# Side-chain edits at the interface of a nanobody and a STAS domain protein

The target is a STAS domain-containing protein: MASNFQISSIKKNHNLHLRLYGDFDVTSAQELINTLLTHGAGYCDIFIDTNNLEAIHPFGRDTLQMNLNNFKKQLNNLFFIGTNKHKIAPN

The starting binder is a nanobody (VHH): QLQLVESGGGLVQPGGSLRLSCEASGFTVSDNVMAWYRQAPGKQRELVAFITSSDYLNYADSVKGRFTISRDNAKNTVYLQMNSLRPEDTAIYYCAKLEPLWGLSGEAYWGKGTPVTVSS

Predicted complex (target, then binder):
């Protein structure tokens, strides 16, 4: 369990910029999914910033992938950015 | 056909300034998230700055306060004003149109890049 995982948010105009910190596992992915599906629909662009992630476990990406259709249905534009984006972004 | 053409790169002394331009065709820059990336020799391409259609601006910590991203909607052009340049800013600079996760490319559309060398 990734007890060091944190999401920091910047909310400006129609943009939501989520900065991810700490380790990324299944539990981290569930927290991110909950944040996106609970708060994301009100924003035009959402940025998932992966620069500050530490250890990244493969099941985290798989967990995000399972929710791809939910993201498509509920969110406008979702972008993964930062040095670790390819390790967690759904495909 | 989408195209991004960067210009304005060159050789400049430390402390100098350059203004990069990125002329877009095939789409409207003001409707999209536009970004500048850079890639130094032997390093991975890194995000430098982006601007959204609602004018949310973001900068890498290493360039904050020195670089300014902007756009001119009438010219369908994005700019990167680079001030107080340092040798570590030496890189090929790429303009990009970012794609959301479910976009066709799934990543970004890239320009060919414009080289910037900061050296005495």
């Amino acid at each position: 369990m990734a007890s060091n995982f944190q999401i920091s948010s910047i909310k400006k105009n129609h943009n939501l910029h989520l900065r991810l910190y700490g380790d990324f596992d299944v539990t981290s992915a569930q927290e991110l999914i909950n944040t996106l599906l609970t708060h994301g629909a009100g924003y035009c662009d959402i940025f998932i910033d992966t620069n500050n992630l530490e250890a990244i476990h493969p099941f985290g990406r798989d967990t995000l992938q399972m929710n791809l259709n939910n993201f498509k249905k509920q969110l406008n534009n979702l972008f993964f950015i930062g040095t670790n984006k390819h390790k967690i972004a759904p495909n | 056909q989408l195209q991004l053409v960067e210009s304005g790169g060159g050789l400049v002394q430390p402390g100098g300034s350059l203004r990069l331009s990125c002329e877009a065709s095939g789409f409207t820059v003001s409707d999209n998230v536009m970004a500048w990336y850079r890639q130094a020799p032997g390093k991975q391409r890194e995000l430098v700055a982006f601007i959204t259609s609602s004018d949310y601006l973001n900068y890498a910590d290493s360039v904050k306060g020195r670089f300014t991203i902007s756009r001119d909607n009438a010219k369908n052009t994005v700019y990167l004003q680079m001030n107080s340049l340092r040798p570590e800013d030496t890189a090929i600079y790429y303009c990009a149109k970012l794609e959301p996760l479910w976009g066709l490319s799934g990543e970004a559309y890239w320009g060919k890049g414009t080289p910037v060398t900061v050296s005495s």

Residues are numbered sequentially along each chain, not by an antibody scheme. The site lies mainly on the target's strands. In the middle, target Phe47, Phe79 and Ile81 form a hydrophobic patch, covered by binder Val33, Leu47, Phe50, Leu98 and Pro100. CDR2 also meets a more polar area around target Asn13, Asn15 and His17. CDR3 pairs its backbone with target Leu78, rests Trp102 against target Phe71 and Lys72, and reaches target Lys85.

All structures and effects on binding here come from a prediction model's assessment of the interface, and none is measured. Each design is built on the baseline, the best design so far, and compared with it.

## Design 1: glutamate 107 to aspartate

What this edit does to predicted binding is essentially nothing. In CDR3, Glu107 forms a salt bridge with target Lys85, and aspartate keeps it despite being one carbon shorter. The starting design remains the baseline.

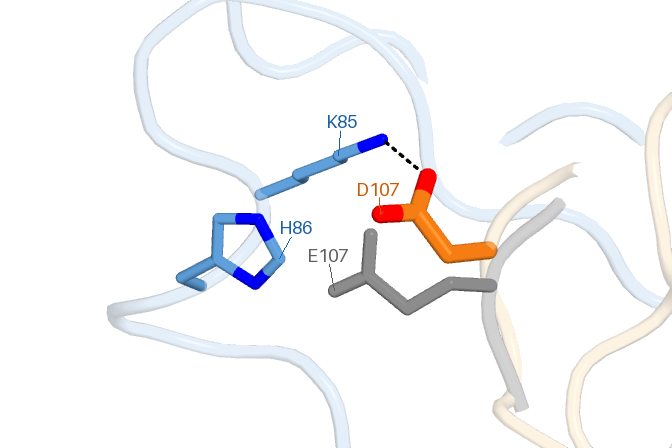
Glutamate 107 to aspartate, with the old side chain in gray, the new one in orange, and target Lys85 and His86 in blue. The close-ups each come from a single predicted structure, whose polar contacts are dashed; the text counts only contacts that most of the models share.

## Design 2: leucine 98 to alanine

Consider alanine at this CDR3 position: predicted affinity is sharply lowered. Leu98 lies against target Phe79, and without it the binder cannot be placed reliably. A methyl group is probably too small to cover that ring, and the baseline keeps leucine.

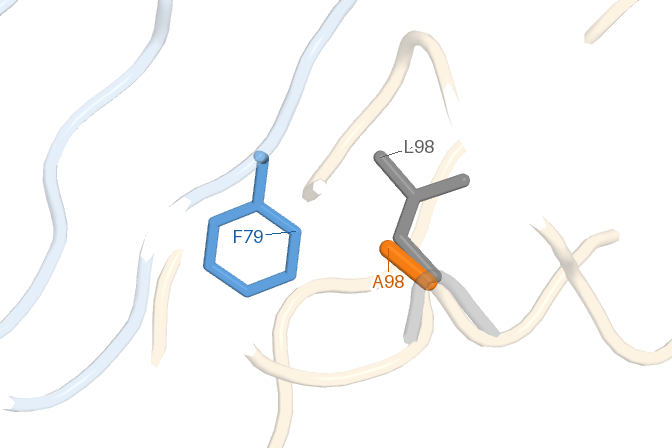
Leucine 98 to alanine, overlaid on the baseline's pose beside target Phe79.

## Design 3: phenylalanine 50 to isoleucine and proline 100 to serine

As a result of these edits, modelled affinity decreases greatly. Phe50 in CDR2 contacts target Phe47 and Ile81, while Pro100 in CDR3 contacts target Asn77 and Phe79. The variant has no dependable binding arrangement. Losing the aromatic ring, losing proline's rigidity, or both could be responsible, and neither edit is kept.

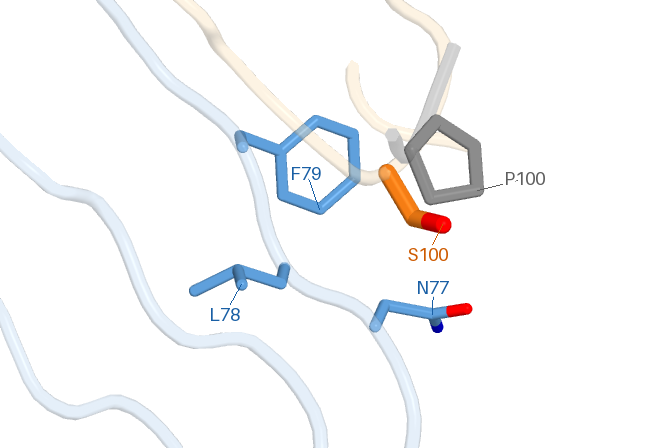
Proline 100 to serine, overlaid on the baseline's pose near target Asn77, Leu78 and Phe79.

## Design 4: threonine 52 to serine

Predicted affinity after this edit stands above that of the baseline. Thr52 in CDR2 hydrogen-bonds to target Asn15 and touches target Phe47, and serine does both without the methyl group. Nearby, binder Ser53 gains a hydrogen bond to target Asp45, while binder Ser54 loses a backbone hydrogen bond to target Asn13. The smaller residue may let the loop settle more comfortably. This design becomes the baseline.

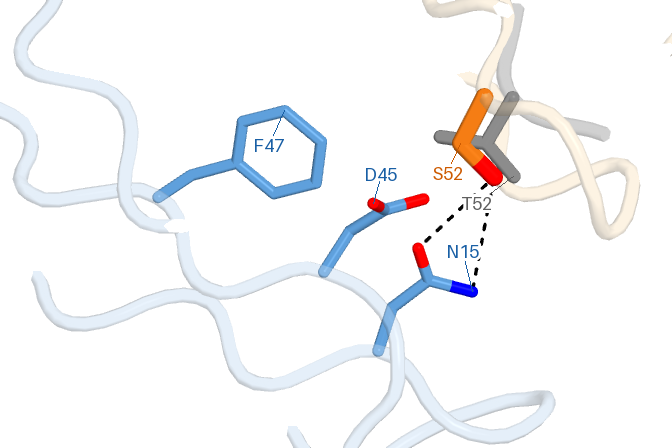
Threonine 52 to serine, with target Asn15, Asp45 and Phe47.

## Design 5: valine 33 to leucine

With leucine here in CDR1, the binder is expected to hold the target far more loosely. Leucine still meets target Phe47 and Phe79, as valine does. However, binder Ser52 loses target Asn15 and Phe47, and binder Ser53 loses target Asp45, which suggests that the extra bulk displaces CDR2. A new contact from binder Phe50 to target His17 and a salt bridge from binder Asp61 to target Arg19 do not compensate. Valine stays.

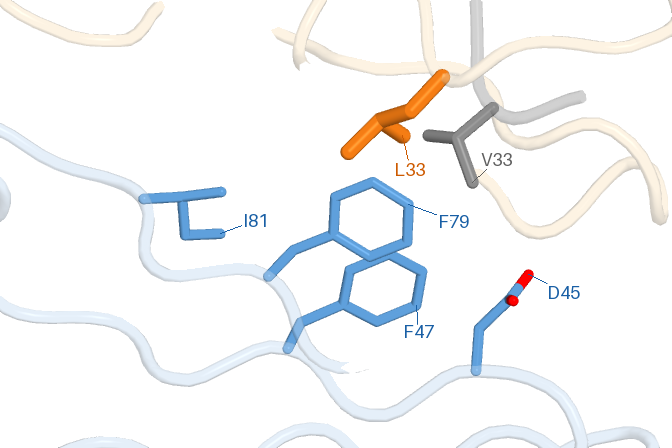
Valine 33 to leucine, with target Asp45, Phe47, Phe79 and Ile81.

## Design 6: tyrosine 56 to tryptophan

For the tryptophan variant, computed affinity falls steeply. Tyr56 in CDR2 lies across target Ile10, Lys12, Asn15 and His17, and hydrogen-bonds to that histidine. With tryptophan, the binder's position becomes uncertain. The larger ring system may fit poorly, and it lacks tyrosine's hydroxyl. The edit is dropped.

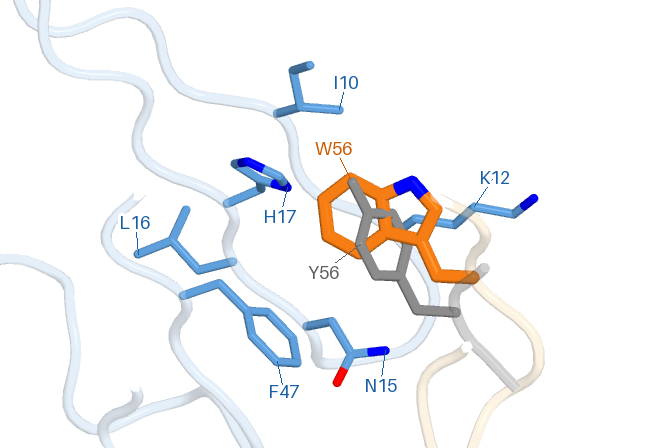
Tyrosine 56 to tryptophan, among target Ile10, Lys12, Asn15, His17 and Phe47.

## Design 7: tyrosine 56 to lysine

What lysine does to predicted binding is reduce it greatly. No trustworthy complex emerges, so its contacts are unknown. A flexible chain is probably a poor substitute for the flat ring against target Asn15 and His17, and its positive charge could repel target Lys12. Tyrosine stays.

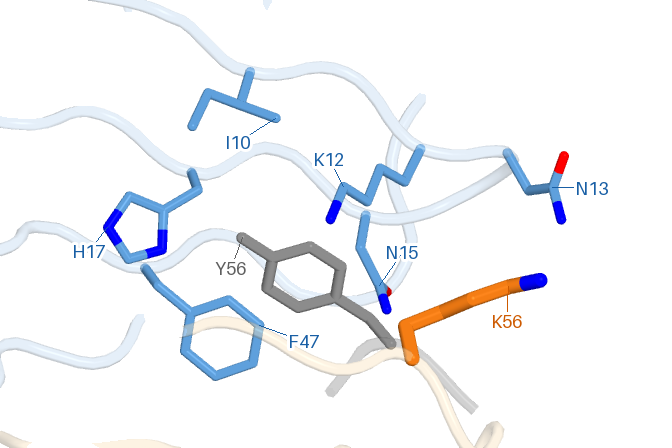
Tyrosine 56 to lysine, near target Lys12, Asn15, His17 and Phe47.

## Design 8: leucine 101 to alanine and glutamate 107 to aspartate

Consider these CDR3 edits together: predicted affinity is raised. Leu101 contacts target Leu68, Phe80 and Pro90, and its backbone pairs with target Leu78. Alanine preserves that pairing, sits against target Leu78 and Phe80, and adds a backbone hydrogen bond to target Asn91. Asp107 keeps the salt bridge to target Lys85 but gives up the hydrogen bond to target His86 that glutamate makes in the baseline.

Elsewhere in the binder, Trp102 now reaches target Leu68, framework Tyr37 hydrogen-bonds to target Lys85, and Pro100 leaves target Asn77. Aspartate alone is neutral in design 1, so alanine may be helping the loop reseat, although it is never tested alone. Both edits enter the baseline.

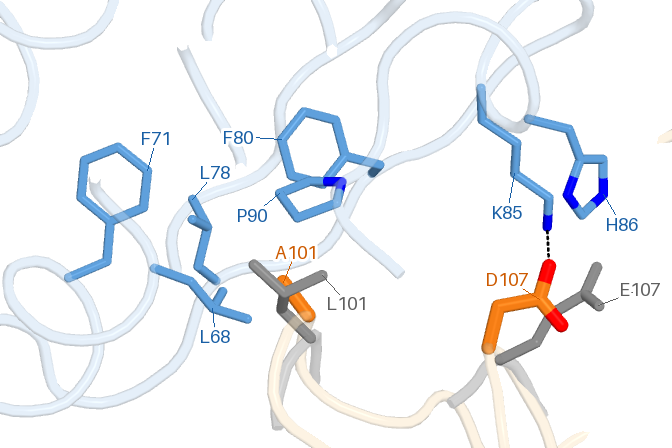
Leucine 101 to alanine and glutamate 107 to aspartate, with target Leu68, Leu78, Phe80, Lys85, His86 and Pro90.

## Design 9: serine 52 to tyrosine and serine 53 to glycine

As a result of this pair of CDR2 edits, expected affinity decreases sharply. In the baseline, Ser52 hydrogen-bonds to target Asn15 and Ser53 to target Asp45. The variant finds no convincing placement. Tyrosine may crowd the space beside target Phe47, and glycine removes a bonding hydroxyl, but their effects cannot be separated. Both serines stay.

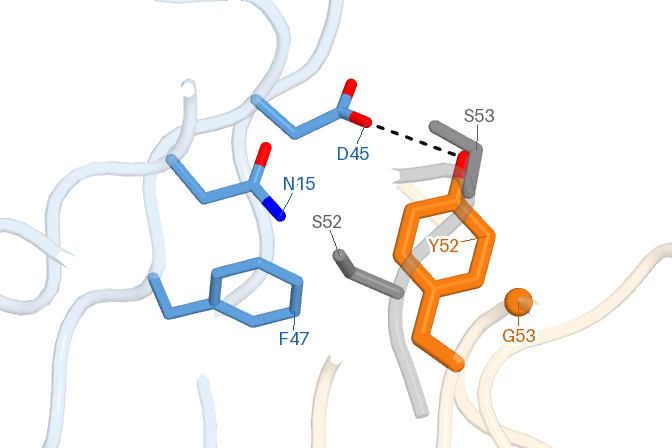
Serine 52 to tyrosine and serine 53 to glycine, with target Asn15, Asp45 and Phe47.

## Design 10: phenylalanine 50 to tyrosine

Modelled affinity after this edit stands far below that of the baseline. The ring still meets target Phe47 and Ile81, and tyrosine adds contact and a hydrogen bond with target His17. Binder Ser53 also gains a backbone bond to target Asp45. Yet binder Tyr56 loses its hold on target His17 and Phe47. The new hydroxyl appears to compete with Tyr56, showing how an added hydrogen bond can come at a neighbour's expense. Phenylalanine is retained.

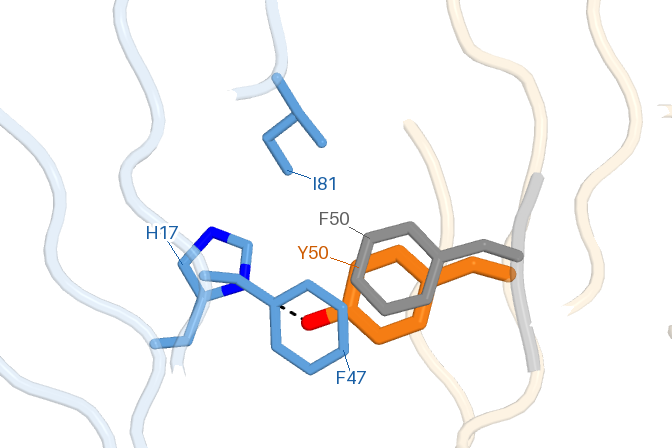
Phenylalanine 50 to tyrosine, with target His17, Phe47 and Ile81.

## Design 11: serine 54 to glutamate

With glutamate here in CDR2, the binder is predicted to hold the target more loosely. Ser54 hydrogen-bonds to target Asn15 and the backbone of target Asn13. Glutamate loses these bonds and simply rests against target Asn13 and Cys44, probably because a long carboxylate cannot stand in for a short hydrogen-bond donor. The edit is dropped.

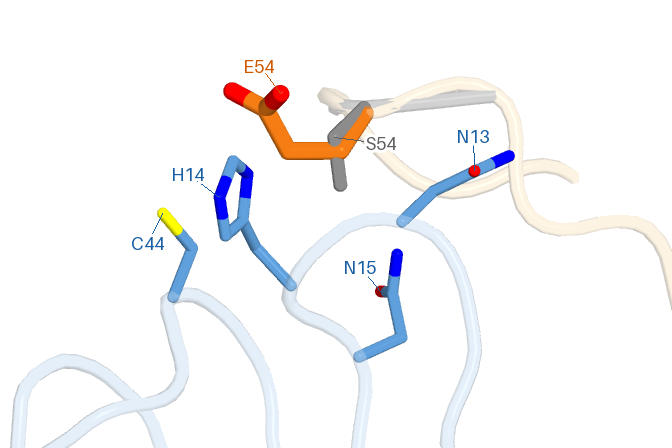
Serine 54 to glutamate, with target Asn13, His14, Asn15 and Cys44.

## Design 12: serine 54 to threonine and aspartate 55 to serine

For this variant, computed affinity stays about level. Threonine retains a hydroxyl and serine's bonds to target Asn13 and Asn15, while adding contact with target Cys44. Binder position 55 only grazes target Asn13 with either side chain. The result fits a preference for a hydroxyl at position 54, and the baseline is unchanged.

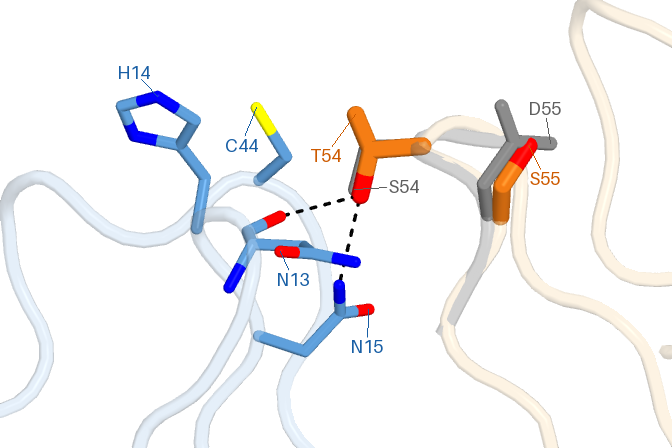
Serine 54 to threonine and aspartate 55 to serine, with target Asn13, His14, Asn15 and Cys44.

## Design 13: tyrosine 56 to isoleucine

What isoleucine does to modelled binding is weaken it severely. In the current baseline, Tyr56 spans target Lys12, Asn15, His17 and Phe47, whereas the variant's placement is unreliable. A short, branched side chain probably cannot cover that surface, and it offers target His17 no hydrogen bond. Tyrosine stays.

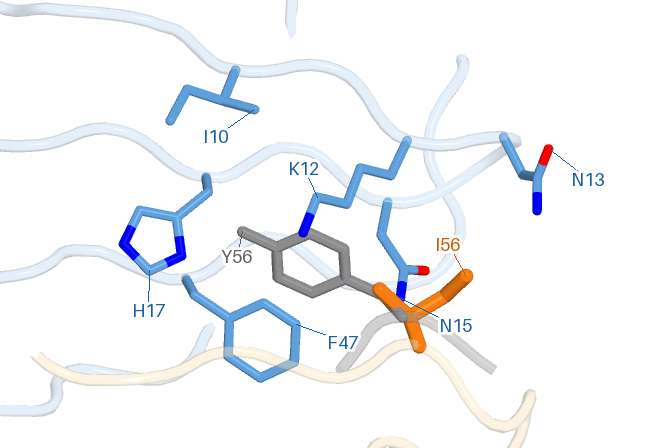
Tyrosine 56 to isoleucine, near target Lys12, Asn15, His17 and Phe47.

## Design 14: aspartate 107 to arginine

Consider this charge reversal in CDR3: predicted affinity is lowered. The salt bridge to target Lys85 disappears, and arginine finds no lasting partner on the target. Together with design 1, this suggests that negative charge matters more here than exact length. Aspartate is retained.

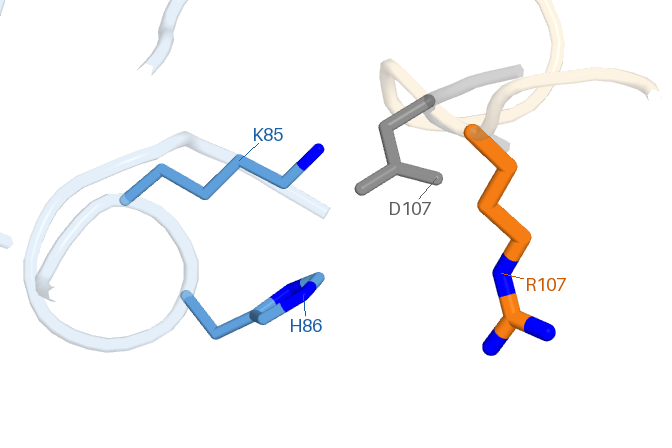
Aspartate 107 to arginine, with target Lys85 and His86.

## Design 15: glycine 103 to serine

As a result of this edit, predicted affinity increases. Gly103 in CDR3 has no consistent contact with the target, while Ser103 makes a backbone hydrogen bond to target Asn91. Because the bond uses the backbone, serine may act indirectly, by limiting the loop's flexibility. Asn91 ends the target sequence shown, so this contact could differ in a longer chain. This design becomes the baseline.

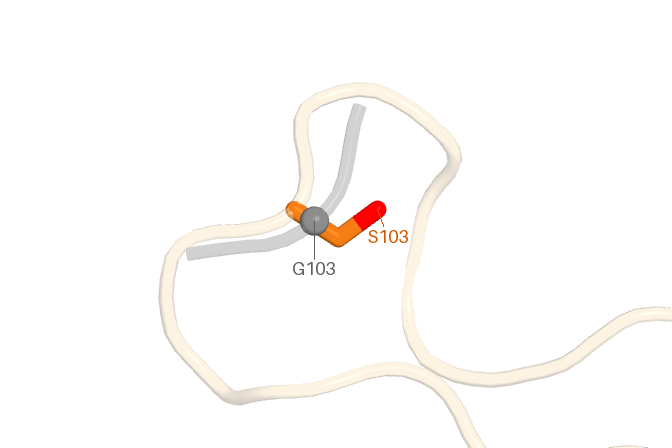
Glycine 103 to serine, with no target residue near enough to be drawn.

## Design 16: valine 33 to isoleucine

Expected affinity after this edit stands far below that of the baseline. Isoleucine keeps valine's contacts with target Phe47 and Phe79 and also reaches target Asp45. Meanwhile binder Ser52 loses target Phe47, and binder Ser53 loses its bond to target Asp45. As with leucine, one extra carbon seems enough to disturb CDR2. Valine stays.

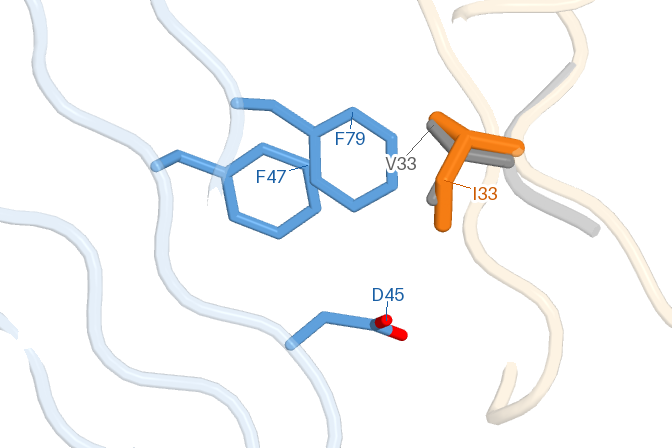
Valine 33 to isoleucine, with target Asp45, Phe47 and Phe79.

## Design 17: tyrosine 56 to leucine

With leucine at this position, the binder is predicted to hold the target more loosely. Leucine still touches target Lys12 and Asn15 but loses target His17 and Phe47, while binder Ser53 gains a backbone hydrogen bond to target Asp45. Partial coverage of tyrosine's surface may explain why the loss is milder than with the other replacements. The edit is dropped.

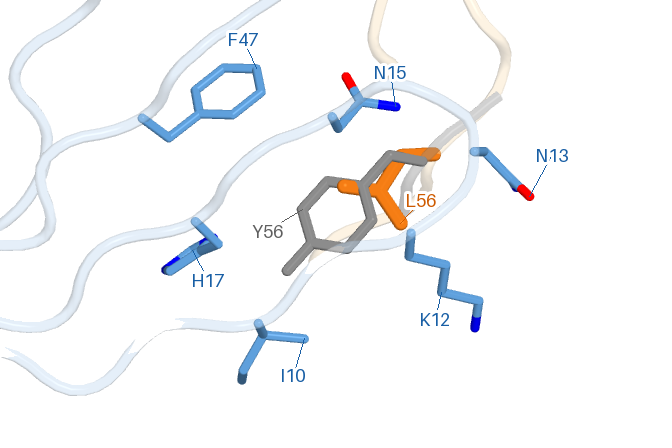
Tyrosine 56 to leucine, near target Lys12, Asn15, His17 and Phe47.

## The best design

Design 15 ranks highest, with predicted binding far better than the start's. It carries threonine 52 to serine, leucine 101 to alanine, glycine 103 to serine and glutamate 107 to aspartate.

Its sequence: QLQLVESGGGLVQPGGSLRLSCEASGFTVSDNVMAWYRQAPGKQRELVAFISSSDYLNYADSVKGRFTISRDNAKNTVYLQMNSLRPEDTAIYYCAKLEPAWSLSGDAYWGKGTPVTVSS

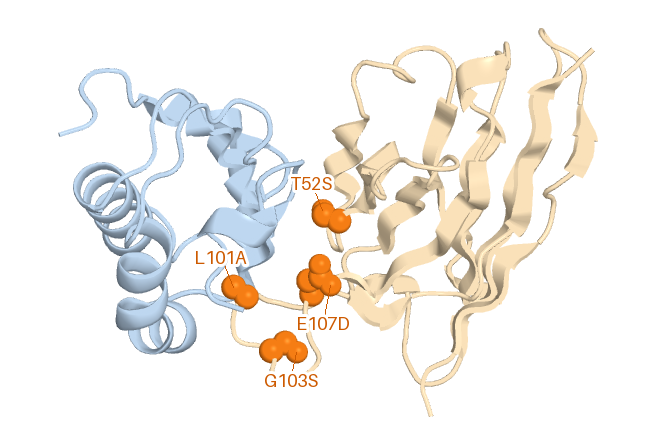
The whole final complex, with the target in pale blue, the binder in pale orange, and side chains that differ from the start as orange spheres.

## What this target wants from a binder

Over target Phe47, Phe79 and Ile81, the predictions favor closely fitted hydrophobic residues: binder Val33, Phe50 and Leu98. In CDR2 they favor small hydroxyl side chains facing target Asn13, Asn15 and Asp45, with serine at binder positions 52 and 53 and serine or threonine at 54. Binder Tyr56, which combines a flat ring with a hydrogen bond to target His17, outranks every replacement tried.

The favored CDR3 pairs the backbone of Ala101 with target Leu78, reaches target Asn91 through the backbones of Ala101 and Ser103, and offers target Lys85 an acidic residue at 107. Binder Trp102 makes broad contact, though no edit tests it.

In the binder, the predictions argue against enlarging Val33, trimming Leu98, adding a hydroxyl to Phe50, or placing glutamate at 54 or arginine at 107. They also disfavor new contacts that come at the cost of CDR2's existing hydrogen bonds.